Target, a DUF427 domain-containing protein from Maritalea: MINDIAPNARSVFADAIVRNPRNRDHYMHIQPVGVLVEIYVVDELIAQSEQAVWLQETGKTIYPPRIYLPKTDLRQELSVLDKKTHCPLKGDASYYSYYGKEIAWSYDIPFNFARTIKGLVSYWPERVRMEIGV

Starting binder, a 122-residue nanobody (VHH): QVQLQESGGGLVQAGGSLRLSCAASGRISINYLIGWFRQAPGKEREFVAAVFWYLGNTYNADSVKGRFTISRDNAKNTVSLQMNSLKPEDTAVYYCAAGVMLFSGEFEPAYWGQGTQVTVSS

Backbone model:
């Protein structure tokens, strides 16, 4: 029941550009990873998905590319942190911890023009290990 | 564990070219960069160029833009650095490195090769 609450977060993606309508120089390119992706903390599997996407954001600077996975593909429960940030392209971000360590964020209510990222979770690259699954 | 082995270093005259290669073995994480740092005698190791192994995006230090080109061949598990228009100040030990890009945009290597010497003579 709880594992499939956000079917909109399931990544059935074409390659796409999402652009901030108020700033044409602020946009993101979303494209499928195309393979099984696994997220680990130490040796514990946190998430596993064939629906992962690359998100490449350009704005005042070029941001590092990020991998996003549907929240419905989490294999462990994450704790919500009392931390919020705002992106003029994506909306408000929520942050998550696992065993006391902040590892992830999501945009659960993105702007309508950025709805493609609704229910997707990304991870701090220095705090998780990301593998191609076999 | 990722293991990295450089090759292709050597002596070349100023204005010449060299191509460095880095053979990678082991499991390369999907979000890893593989790239090059260099260290001249008495100087700190400095970033040269990197490529996202799976995604293919490339990044170059300003000092080498237009002269050096990084590329990858995932079928051969290699990353190459084509170095053109070489200058004496490019003389250094060149290290292959693999790791993640931090949220700040900085390349943070977790694995290093042994290094290969590049010497550019006048």

The site combined target strands and loops, and all three binder CDRs reached it. CDR1 lay along the target strand carrying Met130, Glu131 and Ile132. CDR2 covered target Trp54, Gln56 and Pro65 and also reached Ile132, while CDR3 met the region around target Pro64, Arg66 and the Trp124 to Glu126 loop. Numbering is sequential along each chain and follows no antibody scheme. All structures and binding effects here were predicted by a model, so experiments might show something different.

Each mutant was built on, and compared with, the best design so far, called the incumbent.

## Mutant 1: W53Y

With W53Y applied, predicted binding strengthened. Neither the old tryptophan nor the new tyrosine at this CDR2 position kept a lasting contact with the target. Binder Arg27 gained packing against target Glu131, but the contacts offered no direct explanation for the benefit. This mutant became the incumbent.

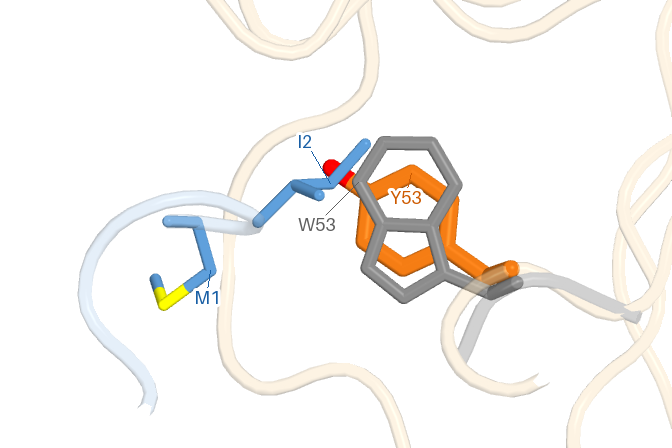
W53Y, with the old side chain in gray, the new one in orange, and target Met1 and Ile2 in blue. Only one of the repeated predictions is pictured each time, with dashes for its possible hydrogen bonds; only those that persist from model to model count as bonds in the text.

## Mutant 2: N31I

N31I was expected to weaken the complex greatly. Asn31 in CDR1 had rested against target Met130, and with isoleucine the binder could not be placed reliably. A hydrophobic residue looks reasonable beside methionine, but its branched shape may have fitted the loop poorly. Asn31 stayed.

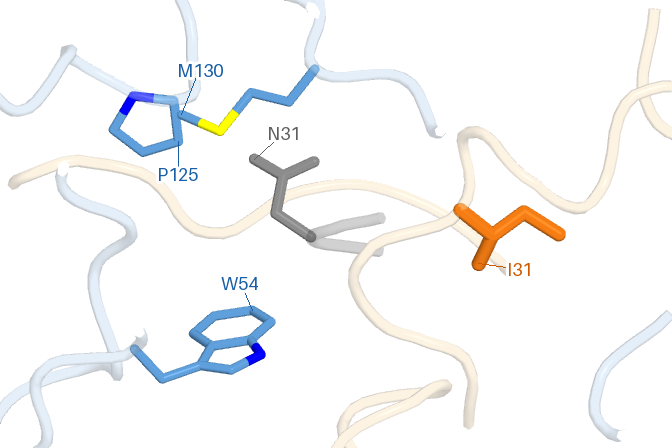
N31I overlaid on the earlier pose, with target Trp54, Pro125 and Met130.

## Mutant 3: F52Y

Versus the incumbent, F52Y was predicted to bind about equally well. Either ring at this CDR2 position lay against target Pro65. Aromatic faces pair well with proline, and the added hydroxyl apparently made little difference. The change was not adopted here.

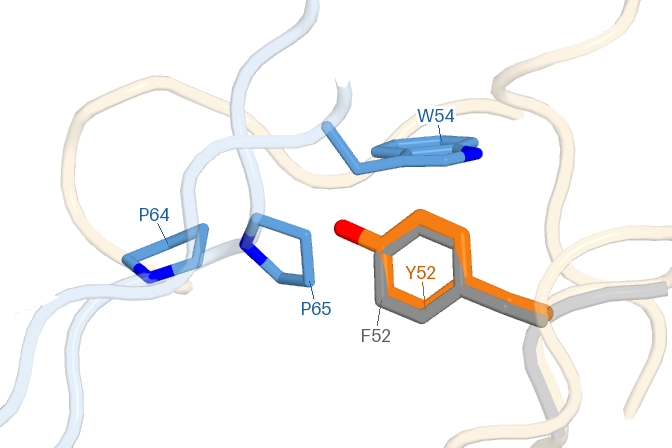
F52Y with target Trp54, Pro64 and Pro65.

## Mutant 4: L55P

When L55P was applied, modelled binding fell sharply. Leu55 in CDR2 had made hydrophobic contact with target Trp54 and Pro65, whereas the mutant had no dependable binding arrangement. Proline has less reach and restricts the backbone, and either could have upset the loop. The incumbent stood.

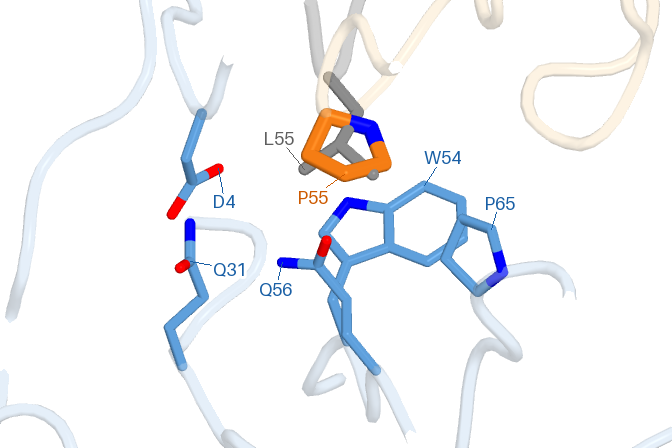
L55P with target Gln31, Trp54, Gln56 and Pro65.

## Mutant 5: S29F

S29F was expected to give a much weaker complex. Ser29 in CDR1 had hydrogen-bonded to target Glu131, and the mutant's position on the target was uncertain. Phenylalanine cannot donate that bond, and its bulk probably suited the space beside a carboxylate poorly. Serine was retained.

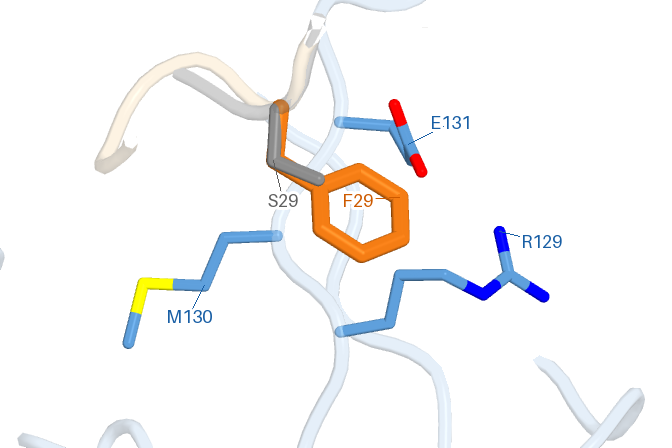
S29F superimposed on the earlier pose, with target Arg129, Met130 and Glu131.

## Mutant 6: I28L

Against the incumbent, I28L bound far worse in the model. Ile28 in CDR1 had only grazed target Glu131. Leucine made no persistent contact, and the binder shifted on the target. So large a cost from swapping isomers suggested that this residue helped shape CDR1. The change was dropped.

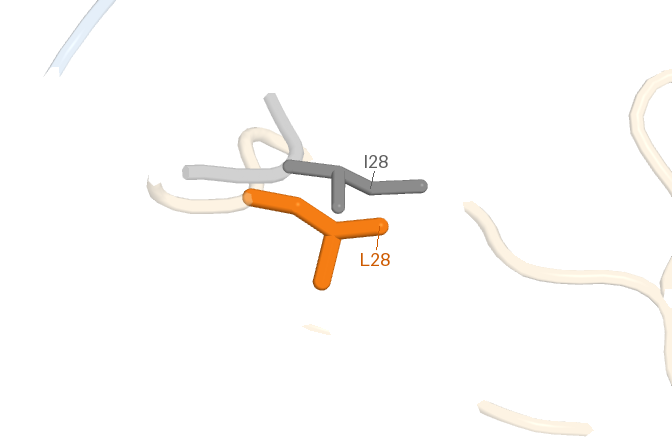
I28L, with no target residue near enough to be drawn.

## Mutant 7: I30W

With I30W in place, predicted binding weakened severely. Ile30 in CDR1 had nestled among target Ile67, Met130 and Ile132, with a backbone-to-backbone hydrogen bond to Met130. The mutant gave no trustworthy pose, plausibly because the indole was too large for that hydrophobic patch. Ile30 stayed.

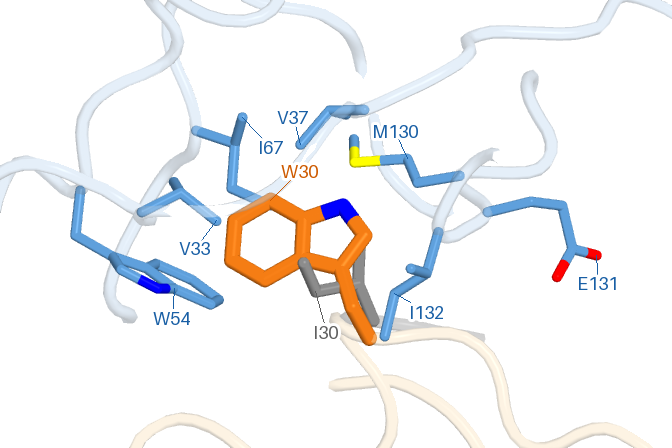
I30W overlaid on the earlier pose, with target residues including Val33, Ile67, Met130 and Ile132.

## Mutant 8: F103R

F103R was expected to strengthen the complex. Phe103 in CDR3 had leaned on target Arg66 and Trp124. Arginine gave up the Arg66 contact, kept Trp124 and formed a salt bridge with target Glu126. Its long side chain can lie against an aromatic ring while delivering a positive charge, which likely explained the gain. The new incumbent carried W53Y and F103R.

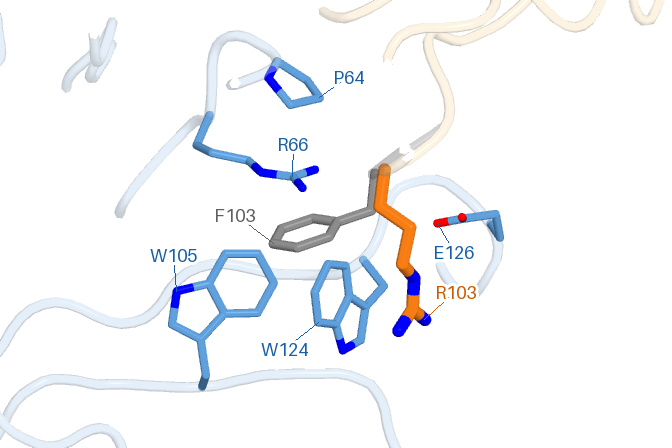
F103R with target Arg66, Trp105, Trp124 and Glu126.

## Mutant 9: S29L and L55P

Compared with the incumbent, S29L with L55P was predicted to bind far worse. Binder Ser29 had hydrogen-bonded to target Glu131, and binder Leu55 had covered target Trp54, Gln56 and Pro65. The double mutant could not be positioned with any certainty and was discarded. L55P had already been very costly alone, so the effect of S29L remained unknown.

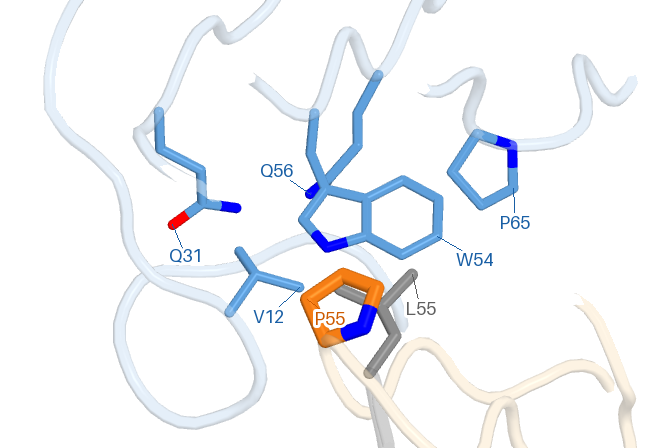
L55P with target Val12, Gln31, Trp54, Gln56 and Pro65.

## Mutant 10: I30M

When I30M was applied, computed binding dropped steeply. Methionine kept the contacts of binder Ile30 and also reached target Val37 and Glu131. Around it, binder Ser29 traded its hydrogen bond with Glu131 for one to the target Met130 backbone, binder Asn31 picked up target Pro125, and binder Leu102 lost target Glu126.

Touching more of the target did not help. Taken with I30W, this suggested that the patch preferred compact isoleucine to a longer or bulkier side chain. The incumbent was unchanged.

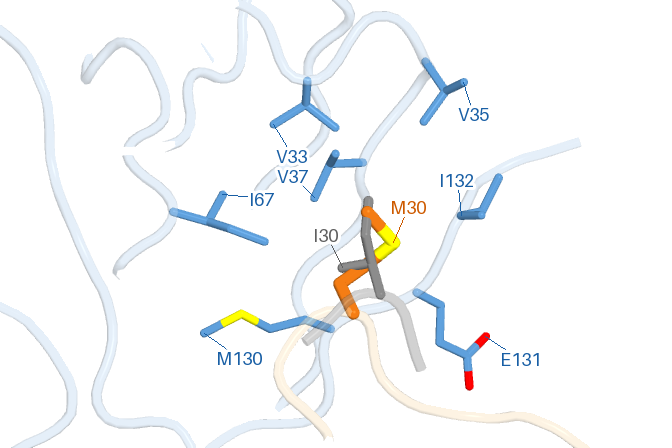
I30M with target residues including Val37, Ile67, Met130, Glu131 and Ile132.

## Mutant 11: N57Q

N57Q was expected to leave the complex about as strong as before. Both amides at this CDR2 position hydrogen-bonded to target Gln56, so the extra methylene seemed to be tolerated. Binder Arg103 also gained a backbone hydrogen bond to target Glu126, with no clear overall benefit. Asn57 was kept.

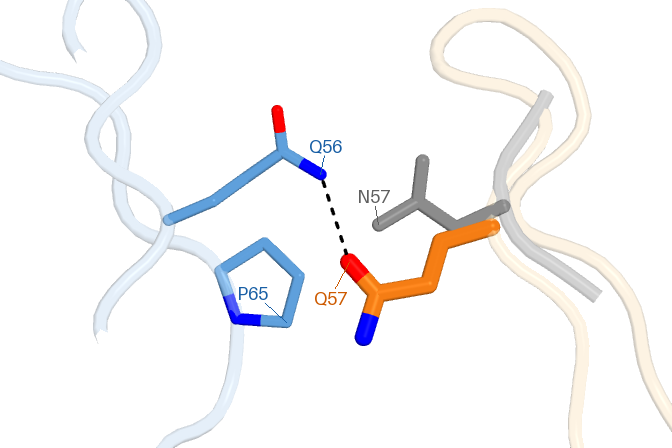
N57Q with target Gln56 and Pro65.

## Mutant 12: L55N and N57G

Versus the incumbent, L55N with N57G bound much worse in the prediction. Binder Asn55 still touched target Trp54 and Pro65 but lacked leucine's contact with Gln56, and binder Gly57 lost the hydrogen bond to that same residue. Releasing Gln56, putting a polar group on a hydrophobic surface and loosening CDR2 could all have contributed. Neither change was carried forward.

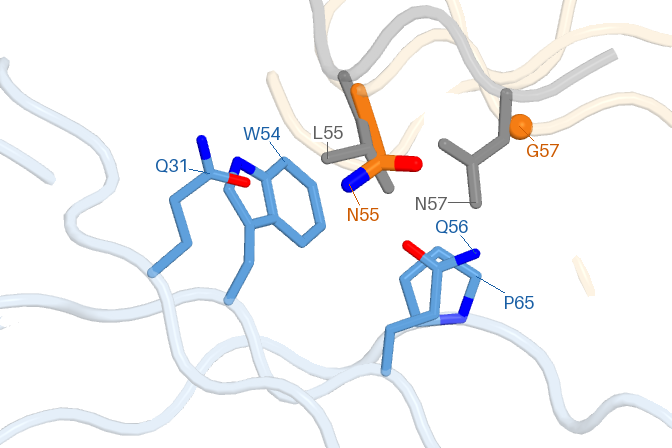
L55N and N57G with target Gln31, Trp54, Gln56 and Pro65.

## Mutant 13: F52Y and Y54I

With F52Y and Y54I applied together, modelled binding weakened greatly. In CDR2, position 52 still met target Pro65 and position 54 still met target Ile132. Farther away, binder Ser29 lost its hydrogen bond to target Glu131, and binder Leu102 came off target Glu126. Since F52Y alone had been roughly neutral in an earlier background, Y54I was the likelier cause, perhaps by altering how the loops sat. The pair was dropped.

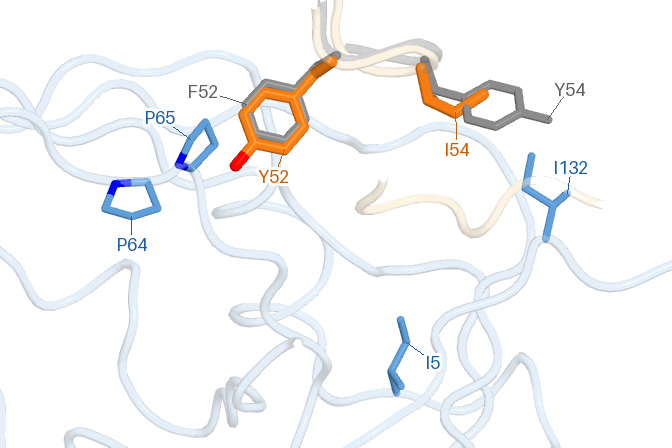
F52Y and Y54I with target Ile5, Pro64, Pro65 and Ile132.

## Mutant 14: R27Y and G105E

R27Y with G105E was expected to weaken the complex severely. Arg27 in CDR1 had packed and formed a salt bridge with target Glu131 and hydrogen-bonded to the target Ile132 backbone. Gly105 in CDR3 had just brushed target Ile62 and Pro64. No reliable pose emerged for the mutant, and it was set aside. Losing the charge pair or placing a carboxylate by nonpolar residues could each have been responsible.

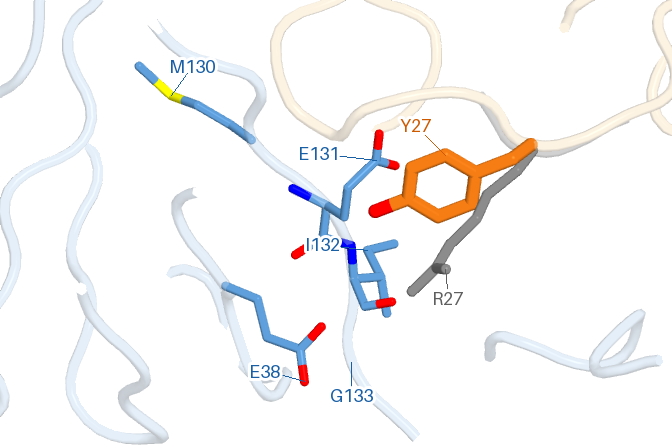
R27Y overlaid on the earlier pose, with target Glu38, Met130, Glu131 and Ile132.

## Mutant 15: R103P

Relative to the incumbent, R103P was predicted to bind far worse. Binder Arg103 had lain against target Trp124 and paired with Glu126, and with proline the binding mode became uncertain. Proline offers neither arginine's charge nor the reach that arginine and phenylalanine shared, and it may also have distorted CDR3. Arg103 stayed.

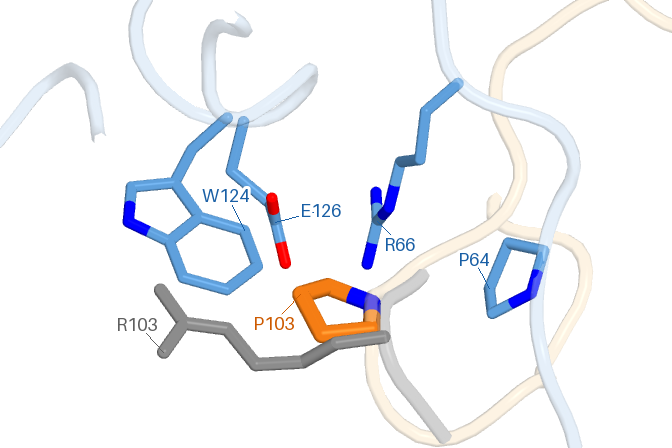
R103P superimposed on the earlier pose, with target Pro64, Arg66, Trp124 and Glu126.

## Mutant 16: F52Y and G105A

When F52Y and G105A were applied, predicted binding strengthened. Binder Tyr52 sat on target Pro65 as phenylalanine had. Binder Ala105 settled against target Ile62, which glycine had only skimmed. That new hydrophobic contact and the earlier neutral result for F52Y pointed toward the alanine, although G105A was never tested alone. Both changes joined the incumbent.

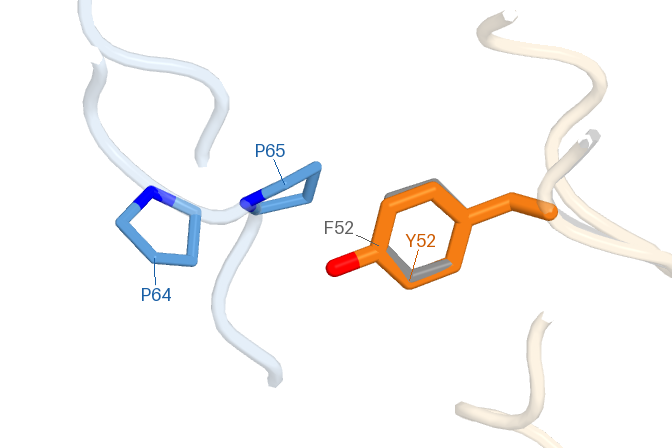
F52Y with target Pro64 and Pro65.

## Mutant 17: Y59M and R103Y

Y59M with R103Y was expected to weaken the complex. Met59 in CDR2 lost tyrosine's faint contact with target Pro65. Binder Tyr103 lay against target Arg66, Trp105 and Trp124, with backbone hydrogen bonds to Arg66 and Glu126, while binder Ala105 moved from target Ile62 to Pro64. Tyrosine removed a positive charge from beside target Arg127 but also gave up the Glu126 salt bridge. That loss may have outweighed the added packing, though the two changes were not separated. The incumbent stood.

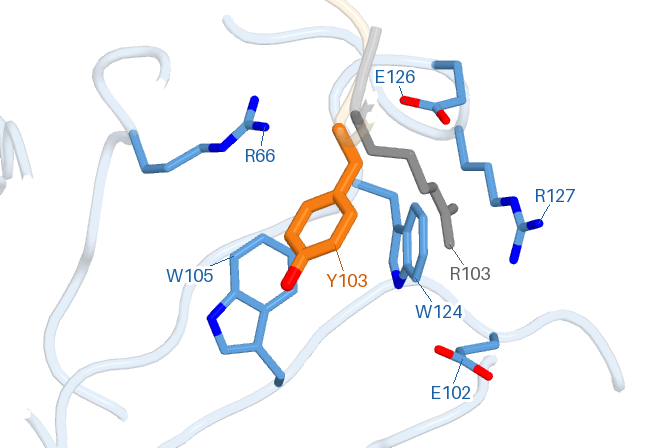
R103Y with target Arg66, Trp105, Trp124, Glu126 and Arg127.

## The final design and what the target wanted

The best design was mutant 16, carrying F52Y, W53Y, F103R and G105A. It was predicted to bind far better than the starting nanobody, and its interface was modelled with confidence.

Final sequence: QVQLQESGGGLVQAGGSLRLSCAASGRISINYLIGWFRQAPGKEREFVAAVYYYLGNTYNADSVKGRFTISRDNAKNTVSLQMNSLKPEDTAVYYCAAGVMLRSAEFEPAYWGQGTQVTVSS

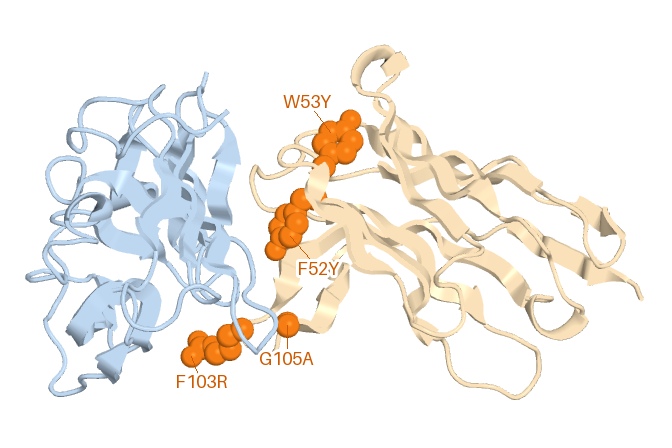
The whole final complex, with the target in pale blue, the binder in pale orange and the side chains that differ from the start as orange spheres.

The predictions favored leaving CDR1 as it was. Binder Ile30 supplied a compact hydrophobic side chain for target Val33, Ile67, Met130 and Ile132, along with backbone pairing to the strand. Positively charged Arg27 bridged to target Glu38 and Glu131, small polar Ser29 bonded to Glu131, and Asn31 rested on Met130. Every mutant touching binder positions 27 to 31 had much weaker predicted binding, although some carried a second change.

In CDR2, the predictions favored an aromatic ring at 52 over target Pro65, tyrosine at 53 and 54, leucine at 55 against target Trp54, and an amide at 57 for target Gln56. In CDR3, they favored arginine at 103 to engage target Trp124 and Glu126, and probably a small nonpolar residue at 105 beside target Ile62. Binder Val100, Met101 and Leu102 added packing but were never varied.

The changes to avoid, on these predictions, were proline at binder positions 55 or 103, longer or bulkier side chains at 29 and 30, and swaps that gave up the polar contacts with target Glu126 or Glu131.